Fitting a nanobody to a mixed hydrophobic and charged surface

The site posed a chemical problem: aromatic and aliphatic side chains lay among charged ones, spread over helices and loops. A binder had to cover the greasy groups without stranding the polar ones. The target was a bacterial large polyvalent protein-associated domain-containing protein, possibly just one domain of it, and the binder was a nanobody. Every structure and binding outcome here came from computation, with nothing measured.

Target sequence: MDEDIFGKKDNSFNYQMLSRLKQDCNYFLGNGNRSERSLWAGSVDGQIAEMKSLWEQFSEDEKPEWLTYEEILDYEKKMKQDELKEEDK

Starting nanobody: QVQLVESGGGLVQAGGSLRLSCAASGSTSRIRIMGWYRQAPGKERELVAAIDLRFGLTYYADSVKGRFTISRDNAKNTVYLQMNSLKPEDTAVYYCAAKKLLSRRTYWGQGTQVTVSS

Computed backbone of the complex, before any changes:
């Protein structure tokens, strides 16, 4: 039995948190102008680490359909690229 | 490191209300989630309510939805649990809990007794 607060026994809360973490990444890459202050974790590395950790806590049957691990890796790649100036319009 | 101090527990008749408080002190800057667990005699500890301190997302167990409200005072590192329409089944020790960013450890208070008599 997992007694960790906000661990895998709290799937409803964990889905909400993961969805919010994803939304923060979208804002960071879009209208947030890559500001780490808009991220729940306060940094790119922290944000990605929390997303991976929460995602991995779901059993295979409970993984959210709206976020794959591959998509988390894509967020990591885009958010760590400092030379994306061509996308700044 | 982090100390959590609960207050507000006590004896109350069914249908009554109590408000629990949990104040965090010490190394609080990385705390991101706080919440309340409860444990009745002979039962497993269960999560009752939680709040994300950055954006205020809340969670409630089905057994308390509509009766309990978790909230936060931004200035005081304090969370509250307003418990309305209390039932004898709510009788338990209520524990404040906190999670820091990037940590799987849970910090716990010592607990406060809530007793609801019929």
């Amino acid at each position: 039995m997992d007694e960790d607060i906000f661990g895998k026994k709290d799937n409803s809360f964990n889905y909400q948190m993961l969805s919010r973490l994803k939304q923060d990444c979208n804002y960071f890459l879009g209208n947030g102008n890559r500001s780490e202050r808009s991220l729940w974790a306060g940094s790119v590395d922290g944000q990605i680490a929390e997303m991976k950790s929460l995602w991995e806590q779901f059993s295979e049957d409970e993984k959210p359909e709206w976020l794959t691990y591959e998509e988390i890796l894509d967020y990591e790649k885009k958010m760590k690229q400092d030379e994306l100036k061509e996308e700044d319009k | 490191q982090v100390q959590l101090v609960e207050s507000g527990g006590g004896l109350v008749q069914a249908g009554g209300s109590l408000r629990l408080s949990c104040a965090a002190s010490g190394s609080t800057s990385r705390i991101r989630i706080m919440g309340w667990y409860r444990q009745a005699p002979g039962k497993e500890r269960e999560l009752v309510a939680a709040i994300d301190l950055r954006f205020g997302l809340t969670y409630y167990a089905d057994s308390v939805k509509g009766r309990f409200t978790i909230s936060r005072d931004n200035a005081k590192n304090t969370v509250y649990l307003q418990m309305n329409s209390l039932k004898p089944e709510d009788t338990a020790v209520y524990y404040c809990a906190a999670k820091k960013l990037l940590s799987r450890r849970t910090y716990w208070g010592q607990g406060t007794q809530v007793t609801v008599s019929s």

Residues were numbered sequentially along each chain, without an antibody numbering scheme. A script chose the substitutions, all in the nanobody, and each design was compared with the parent sequence, meaning the best one so far.

Design 1. Phe55→Met + Tyr59→His changed two aromatic residues in CDR2. Phe55 had rested against the target's Arg20 and Trp40, and Tyr59 against its Ser12 and Phe13. The predicted effect was negative, and the complex could not be modelled reliably. Losing broad ring surfaces may have hurt, but the two substitutions could not be judged separately.

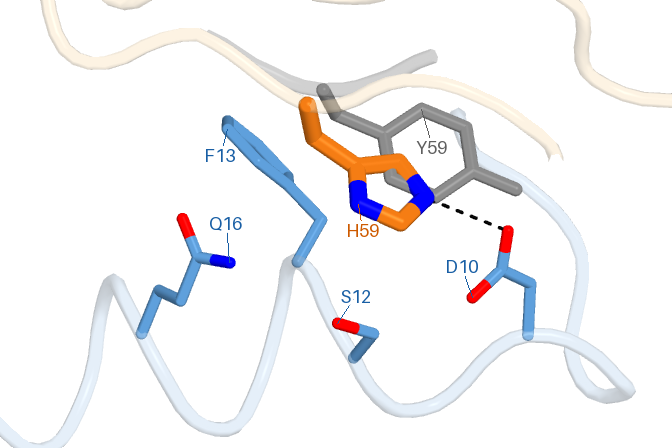
Tyr59→His is shown near target Asp10, Ser12, Phe13 and Gln16, with the old side chain gray, the new one orange and target residues blue. These views use one predicted model apiece and draw its polar contacts as dashes; the text goes by what most predictions agree on, which may be fewer bonds.

Design 2. Lys99→Gly removed a CDR3 side chain that had lain against the target's Phe6. Computed binding went down, and no dependable pose emerged. Lysine's long hydrocarbon stem can cover an aromatic ring, whereas glycine probably left a gap and may have loosened the loop.

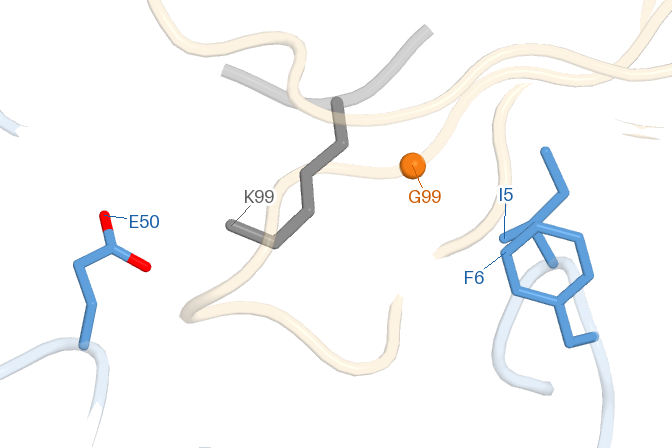
Lys99→Gly is shown with target Ile5, Phe6 and Glu50.

Design 3. Ile33→Pro altered a CDR1 residue that had touched the target's Phe6 and Phe13. This design was predicted to bind worse, and its placement was uncertain. Proline has less reach and no backbone NH, so it plausibly disturbed both the packing and the local fold.

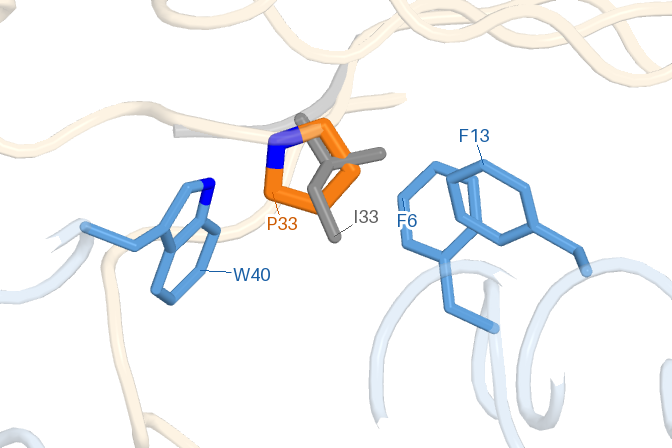
Ile33→Pro is overlaid on the parent's pose beside target Phe6, Phe13 and Trp40.

Design 4. Phe55→Leu + Arg104→Pro combined changes in CDR2 and CDR3. Phe55 had contacted the target's Arg20 and Trp40, while Arg104 had only grazed its Asp4, Ser53 and Gln57. The predicted effect was negative, with no trustworthy arrangement of the chains. Either the missing ring or a constrained CDR3 backbone could have been responsible.

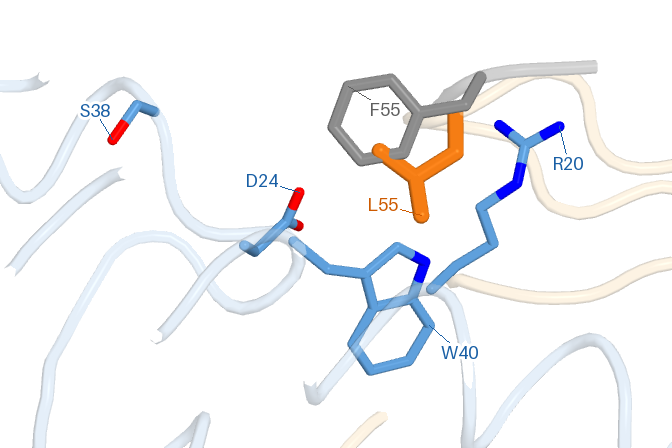
Phe55→Leu is shown with target Arg20, Asp24, Ser38 and Trp40.

Design 5. Leu102→Phe + Thr106→Ser both lay in CDR3. Leu102 had sat against the target's Gly46, Ala49 and Glu50, with a backbone hydrogen bond to Glu50, and Thr106 had touched target Ile5. Computed binding went down, and the interface was left unresolved. Phenylalanine may have crowded the helix, or serine may have covered too little of Ile5.

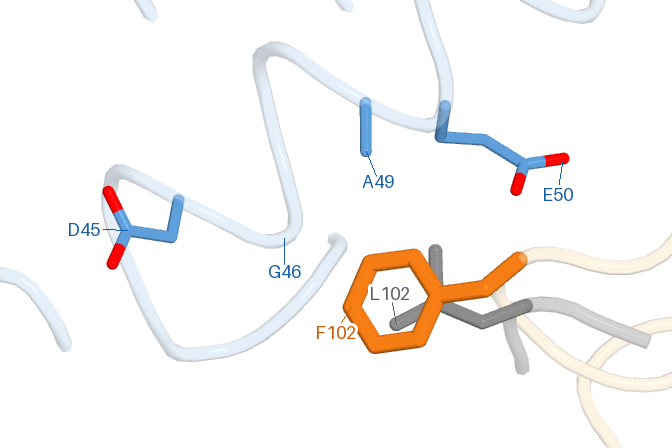
Leu102→Phe is shown with target Asp45, Gly46, Ala49 and Glu50.

Design 6. Ile33→Phe + Tyr59→Met replaced two neighbours of the target's Phe13; Ile33 had also met its Phe6, and Tyr59 its Ser12. The pair was predicted to bind worse and gave no credible pose. A ring might have been too bulky at position 33, although the change at 59 could equally have been the cause.

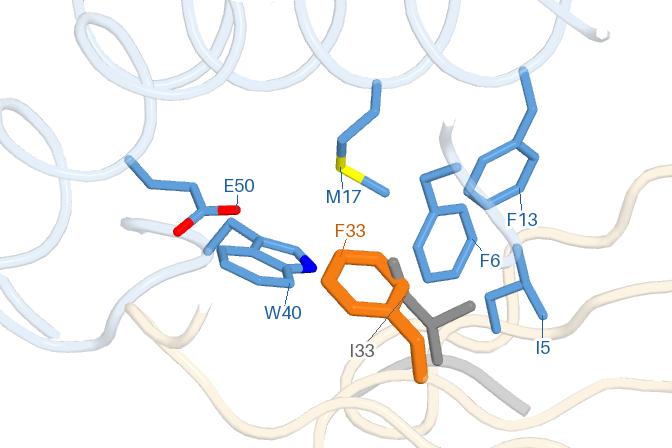
Ile33→Phe is shown among target Ile5, Phe6, Phe13, Met17 and Trp40.

Design 7. Ile33→Leu put an isomer in place of the side chain touching the target's Phe6 and Phe13. Computed binding stayed about the same, and the parent sequence was retained. Leucine kept Phe6 and traded Phe13 for target Ile5. Elsewhere, binder Arg54 lost its hydrogen bond to the target's Trp40 backbone, and binder Tyr59 left target Ser12. Set beside proline and phenylalanine, this suggested that position 33 suited a medium-sized aliphatic side chain.

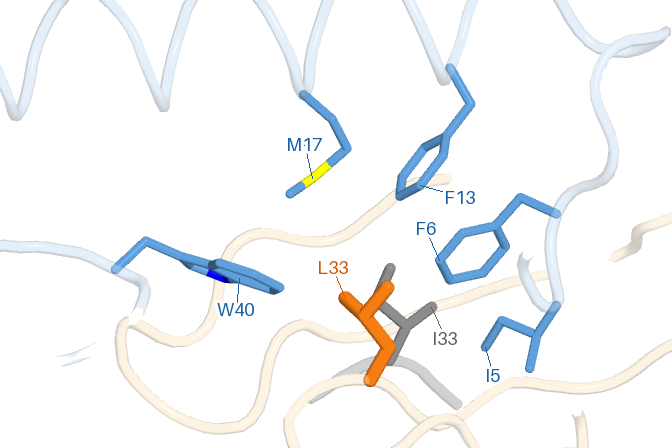
Ile33→Leu is shown among target Ile5, Phe6, Phe13, Met17 and Trp40.

Design 8. Phe55→Leu, now on its own, replaced the ring lying against the target's Arg20 and Trp40. The predicted effect was negative, and the nanobody had no well-defined position. Hydrophobicity alone was apparently insufficient here, perhaps because a flat ring fits against arginine and tryptophan better than a branched chain does.

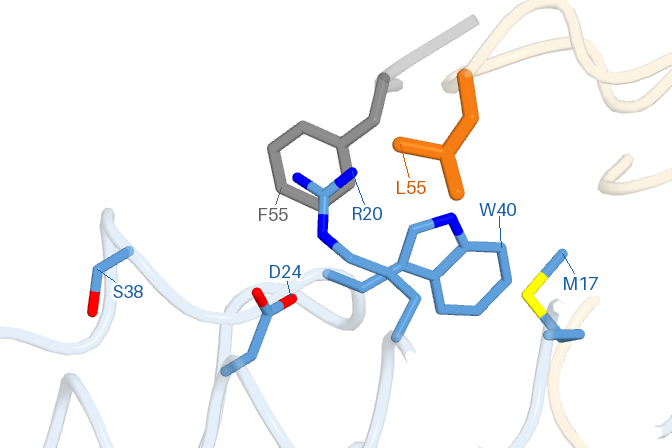
Phe55→Leu is shown with target Met17, Arg20, Asp24 and Trp40.

Design 9. Asp52→Tyr + Phe55→His changed two CDR2 contacts with the target's Trp40. Asp52 had both touched it and hydrogen-bonded to it, and Phe55 had also met target Arg20. Computed binding went down, without a reliable model of the complex. Losing the carboxylate could have mattered, as could the smaller, more polar ring at 55.

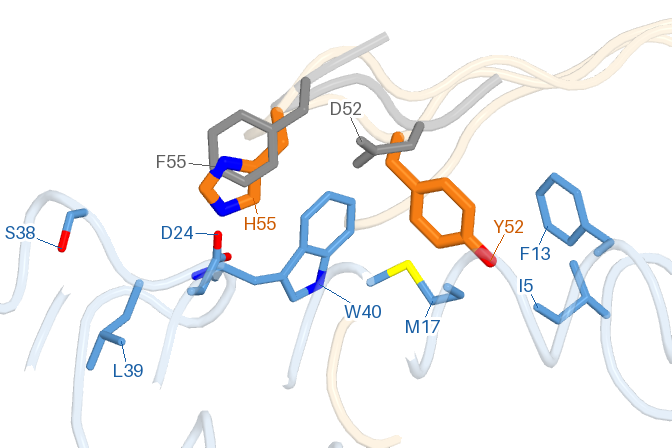
Asp52→Tyr + Phe55→His is shown with target Phe13, Met17, Asp24 and Trp40.

Design 10. Phe55→Tyr + Thr106→His changed the residue on the target's Arg20 and Trp40 and another on its Ile5. This design was predicted to bind better and became the parent sequence. Tyr55 kept the old contacts, reached target Met17, Leu21 and Asp24, and hydrogen-bonded to Asp24 and the Arg20 backbone. His106 touched target Asp4 and Ile5 and hydrogen-bonded to the Glu3 backbone. Binder Leu57 also gained target Phe13, while two packing contacts were lost elsewhere. Tyrosine seemed to offer a large ring plus a hydroxyl for the polar rim, but neither substitution could take the credit alone.

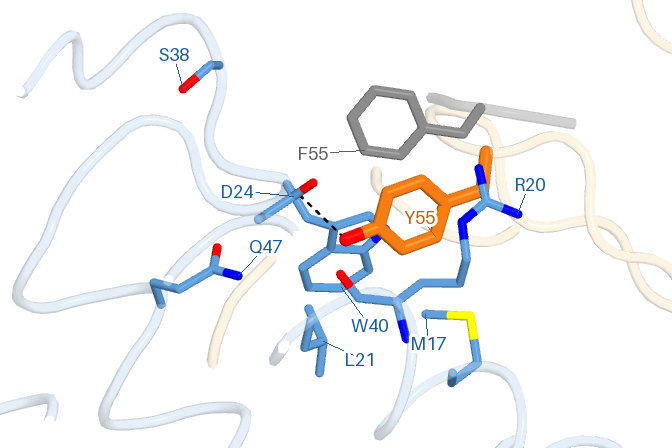
Phe55→Tyr is shown with target Met17, Arg20, Leu21, Asp24 and Trp40.

Design 11. Thr58→Met lengthened a CDR2 residue that had only brushed the target's Phe13. The predicted effect was neutral, so the substitution was not adopted. Methionine made equally faint contact, suggesting that this position lay at the margin of the interface.

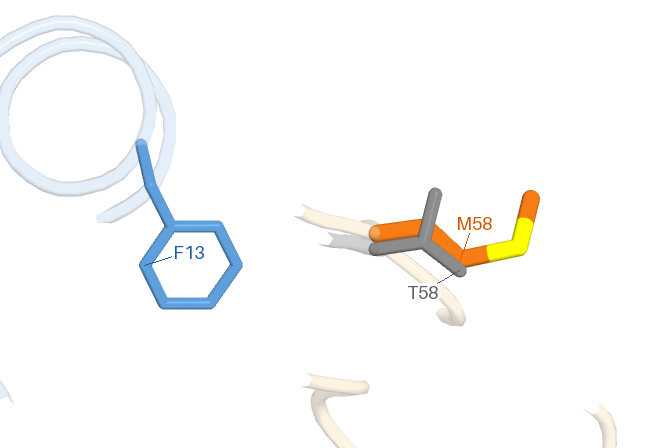
Thr58→Met is shown beside target Phe13.

Design 12. Leu57→Pro + Tyr59→Arg changed two CDR2 residues on the target's Phe13. Leu57 had also covered its Gln16 and Met17, and Tyr59 had touched its Asp10. Computed binding went down sharply, and no convincing pose remained. Proline may have distorted the strand, while arginine placed a charge beside a hydrophobic patch; their shares were unknown.

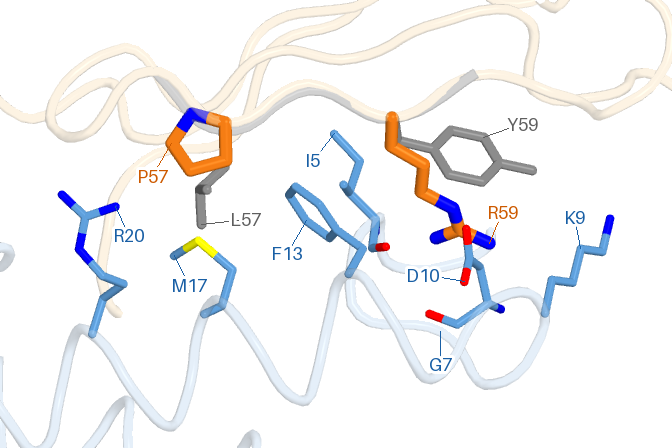
Leu57→Pro + Tyr59→Arg is overlaid on the parent's pose near target Asp10, Phe13, Met17 and Arg20.

Design 13. Leu57→Phe enlarged the side chain nestled against the target's Phe13, Gln16 and Met17. It was predicted to bind far worse, and the complex could not be placed with confidence. Leucine probably matched the contour of this helix in a way that a larger, rigid ring could not.

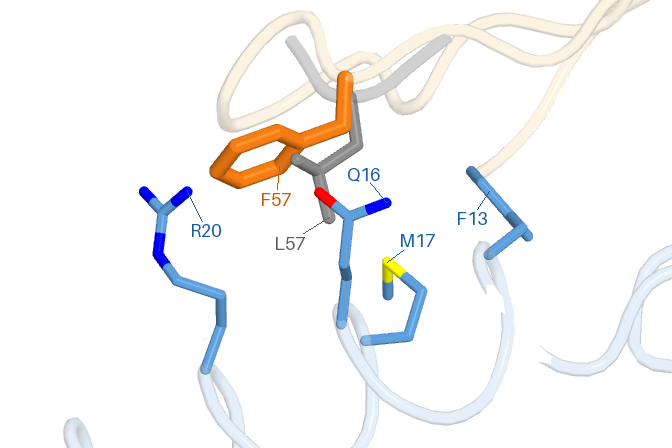
Leu57→Phe is overlaid on the parent's pose beside target Phe13, Gln16, Met17 and Arg20.

Design 14. Leu101→Pro changed a CDR3 residue that had touched the target's Trp40, Ala41 and Glu50. The predicted effect was positive, and Pro101 joined the parent sequence. Proline kept Trp40 and Ala41 but gave up Glu50, so added contact did not explain the gain. It may have steadied the loop in a suitable shape, or kept a greasy side chain away from the carboxylate.

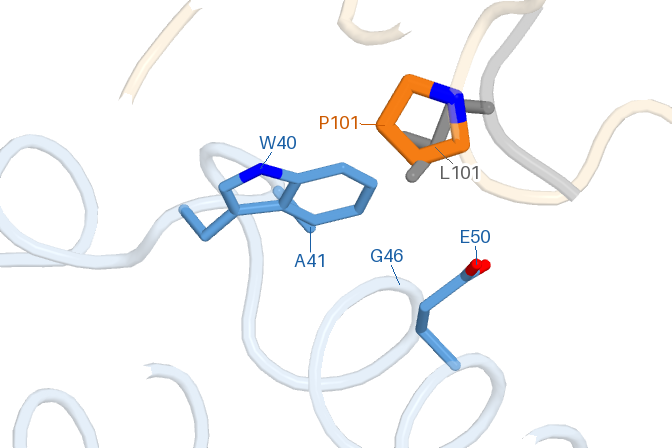
Leu101→Pro is shown with target Trp40, Ala41, Gly46 and Glu50.

Design 15. Tyr55→Arg + Tyr59→Lys put positive charges in place of two CDR2 rings. Tyr55 had spanned the target's Met17, Arg20, Leu21, Asp24 and Trp40, with hydrogen bonds to Asp24 and the Arg20 backbone; Tyr59 had met its Asp10 and Phe13. Computed binding went down steeply, leaving the pose in doubt. The nearby aspartates apparently could not compensate for the lost rings, and Arg55 may have been repelled by target Arg20.

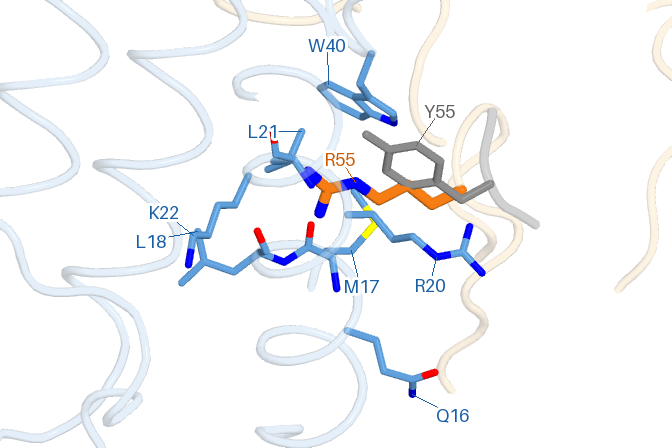
Tyr55→Arg is overlaid on the parent's pose near target Met17, Arg20, Leu21 and Trp40.

Design 16. Thr58→Met + Arg104→Tyr changed two peripheral residues, which had skimmed the target's Phe13 and Asp2, respectively. The design was predicted to bind better, and both substitutions were carried forward. Met58 still only grazed Phe13, Tyr104 made no persistent target contact, and binder His106 lost a hydrogen bond to the target's Ile5 backbone. These contacts did not explain the gain. Since Met58 alone had been neutral in an earlier parent sequence, Tyr104 was the likelier contributor, though it was never tried alone.

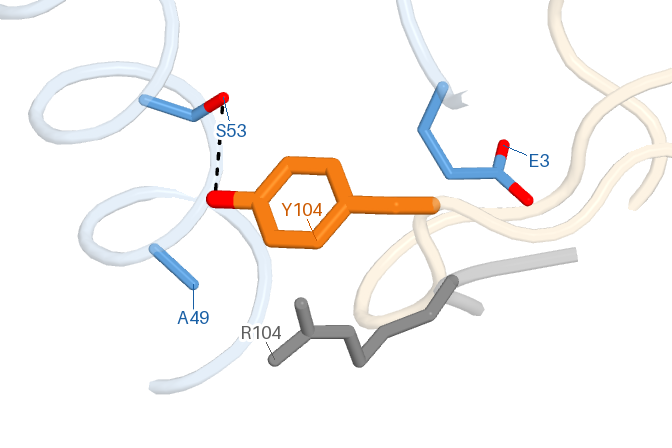
Arg104→Tyr is shown with target Glu3, Ala49 and Ser53.

Design 17. Asp52→Tyr + Arg105→Tyr introduced rings in CDR2 and CDR3. Asp52 had touched the target's Met17 and hydrogen-bonded to its Trp40, whereas Arg105 had no regular partner there. The predicted effect was strongly negative. Tyr52 lay against target Lys9, Phe13, Met17 and Trp40 and hydrogen-bonded to Lys9 and the Phe6 backbone, while Tyr105 stayed unengaged. Despite further new contacts elsewhere, the hydrogen bond from position 52 to Trp40 was gone, as was a salt bridge between binder Lys99 and target Glu50. Those specific pairings may have outweighed the added surface, although an effect of Tyr105 could not be excluded.

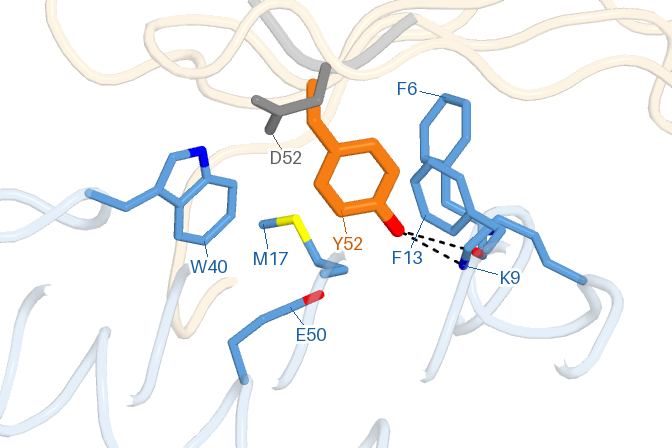
Asp52→Tyr is shown with target Phe6, Lys9, Phe13, Met17 and Trp40.

Design 18. Arg54→Trp replaced a CDR2 residue that had lain on the target's Trp40 and hydrogen-bonded to the backbone of its Arg37 and Trp40. The result was predicted to bind much worse. The pose shifted, Trp54 found no lasting contact, and binder Tyr55 lost target Leu21. Arginine can donate hydrogen bonds to several carbonyls at once, a role that tryptophan probably could not fill.

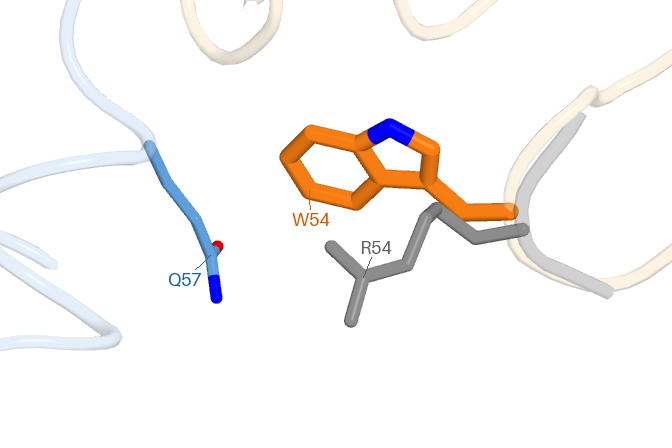
Arg54→Trp is shown with target Gln57, the parent nanobody being overlaid on the variant's pose.

Design 19. Pro101→Leu + Tyr104→Phe restored one CDR3 residue and removed a hydroxyl from another. Pro101 had touched the target's Trp40 and Ala41, and Tyr104 had no consistent partner. Computed binding went down by a large margin. Leu101 regained target Glu50, binder Leu102 again hydrogen-bonded to it through the backbone, and Phe104 grazed target Ser53. However, binder Arg32 lost its hydrogen bond to the target's Trp40 backbone, and binder Tyr55 lost target Leu21. This agreed with the earlier preference for proline, though Phe104 may have contributed.

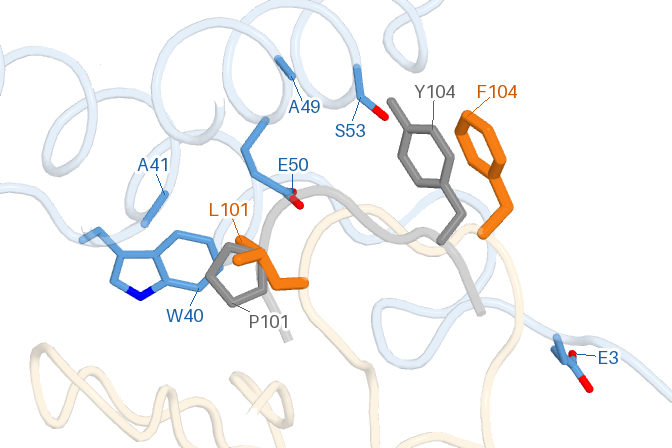
Pro101→Leu + Tyr104→Phe is shown with target Trp40, Ala41, Glu50 and Ser53.

The best overall was design 16, carrying Phe55→Tyr + Thr58→Met + Leu101→Pro + Arg104→Tyr + Thr106→His. It was predicted to bind far better than the starting nanobody, and its interface was modelled with confidence.

Final nanobody: QVQLVESGGGLVQAGGSLRLSCAASGSTSRIRIMGWYRQAPGKERELVAAIDLRYGLMYYADSVKGRFTISRDNAKNTVYLQMNSLKPEDTAVYYCAAKKPLSYRHYWGQGTQVTVSS

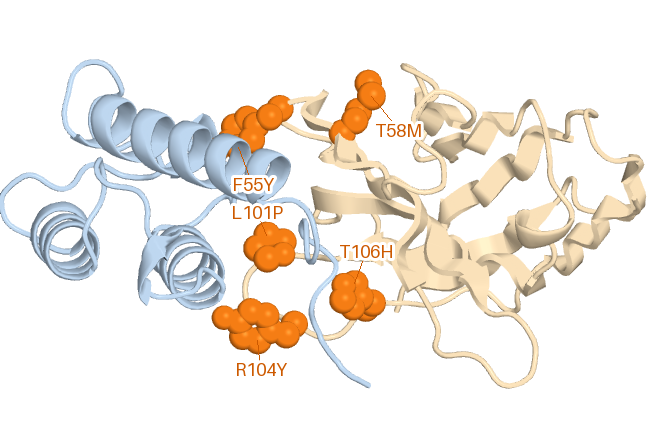
The whole final complex is shown with the target pale blue, the binder pale orange and the side chains that differ from the start as orange spheres.

The predictions favored a binder that surrounded the target's Trp40 with both packing and hydrogen bonds. On the nanobody, this meant arginines at 32 and 54 for the target's backbone, a small acceptor such as Asp52, and a compact proline at 101. Position 55 favored a large ring, with tyrosine also reaching target Asp24. The target's Phe13 and Met17 suited leucine at binder position 57, with Tyr59 alongside on Phe13. Its Ile5 and Phe6 suited a medium aliphatic residue at 33, supported by His106, framework Tyr37 and Leu47, and the long Lys99, which also paired with target Glu50. Binder Met58 and Tyr104 were kept without a clear contact role.

The predictions argued against proline at 33, leucine at 55, glycine at 99 and bulky rings at 54 or 57. Tyrosine at 52 and replacements for Tyr59 also looked unfavorable, though they were only tried in combinations. Overall, the models favored close fit and well-placed hydrogen bonds over simply adding contact.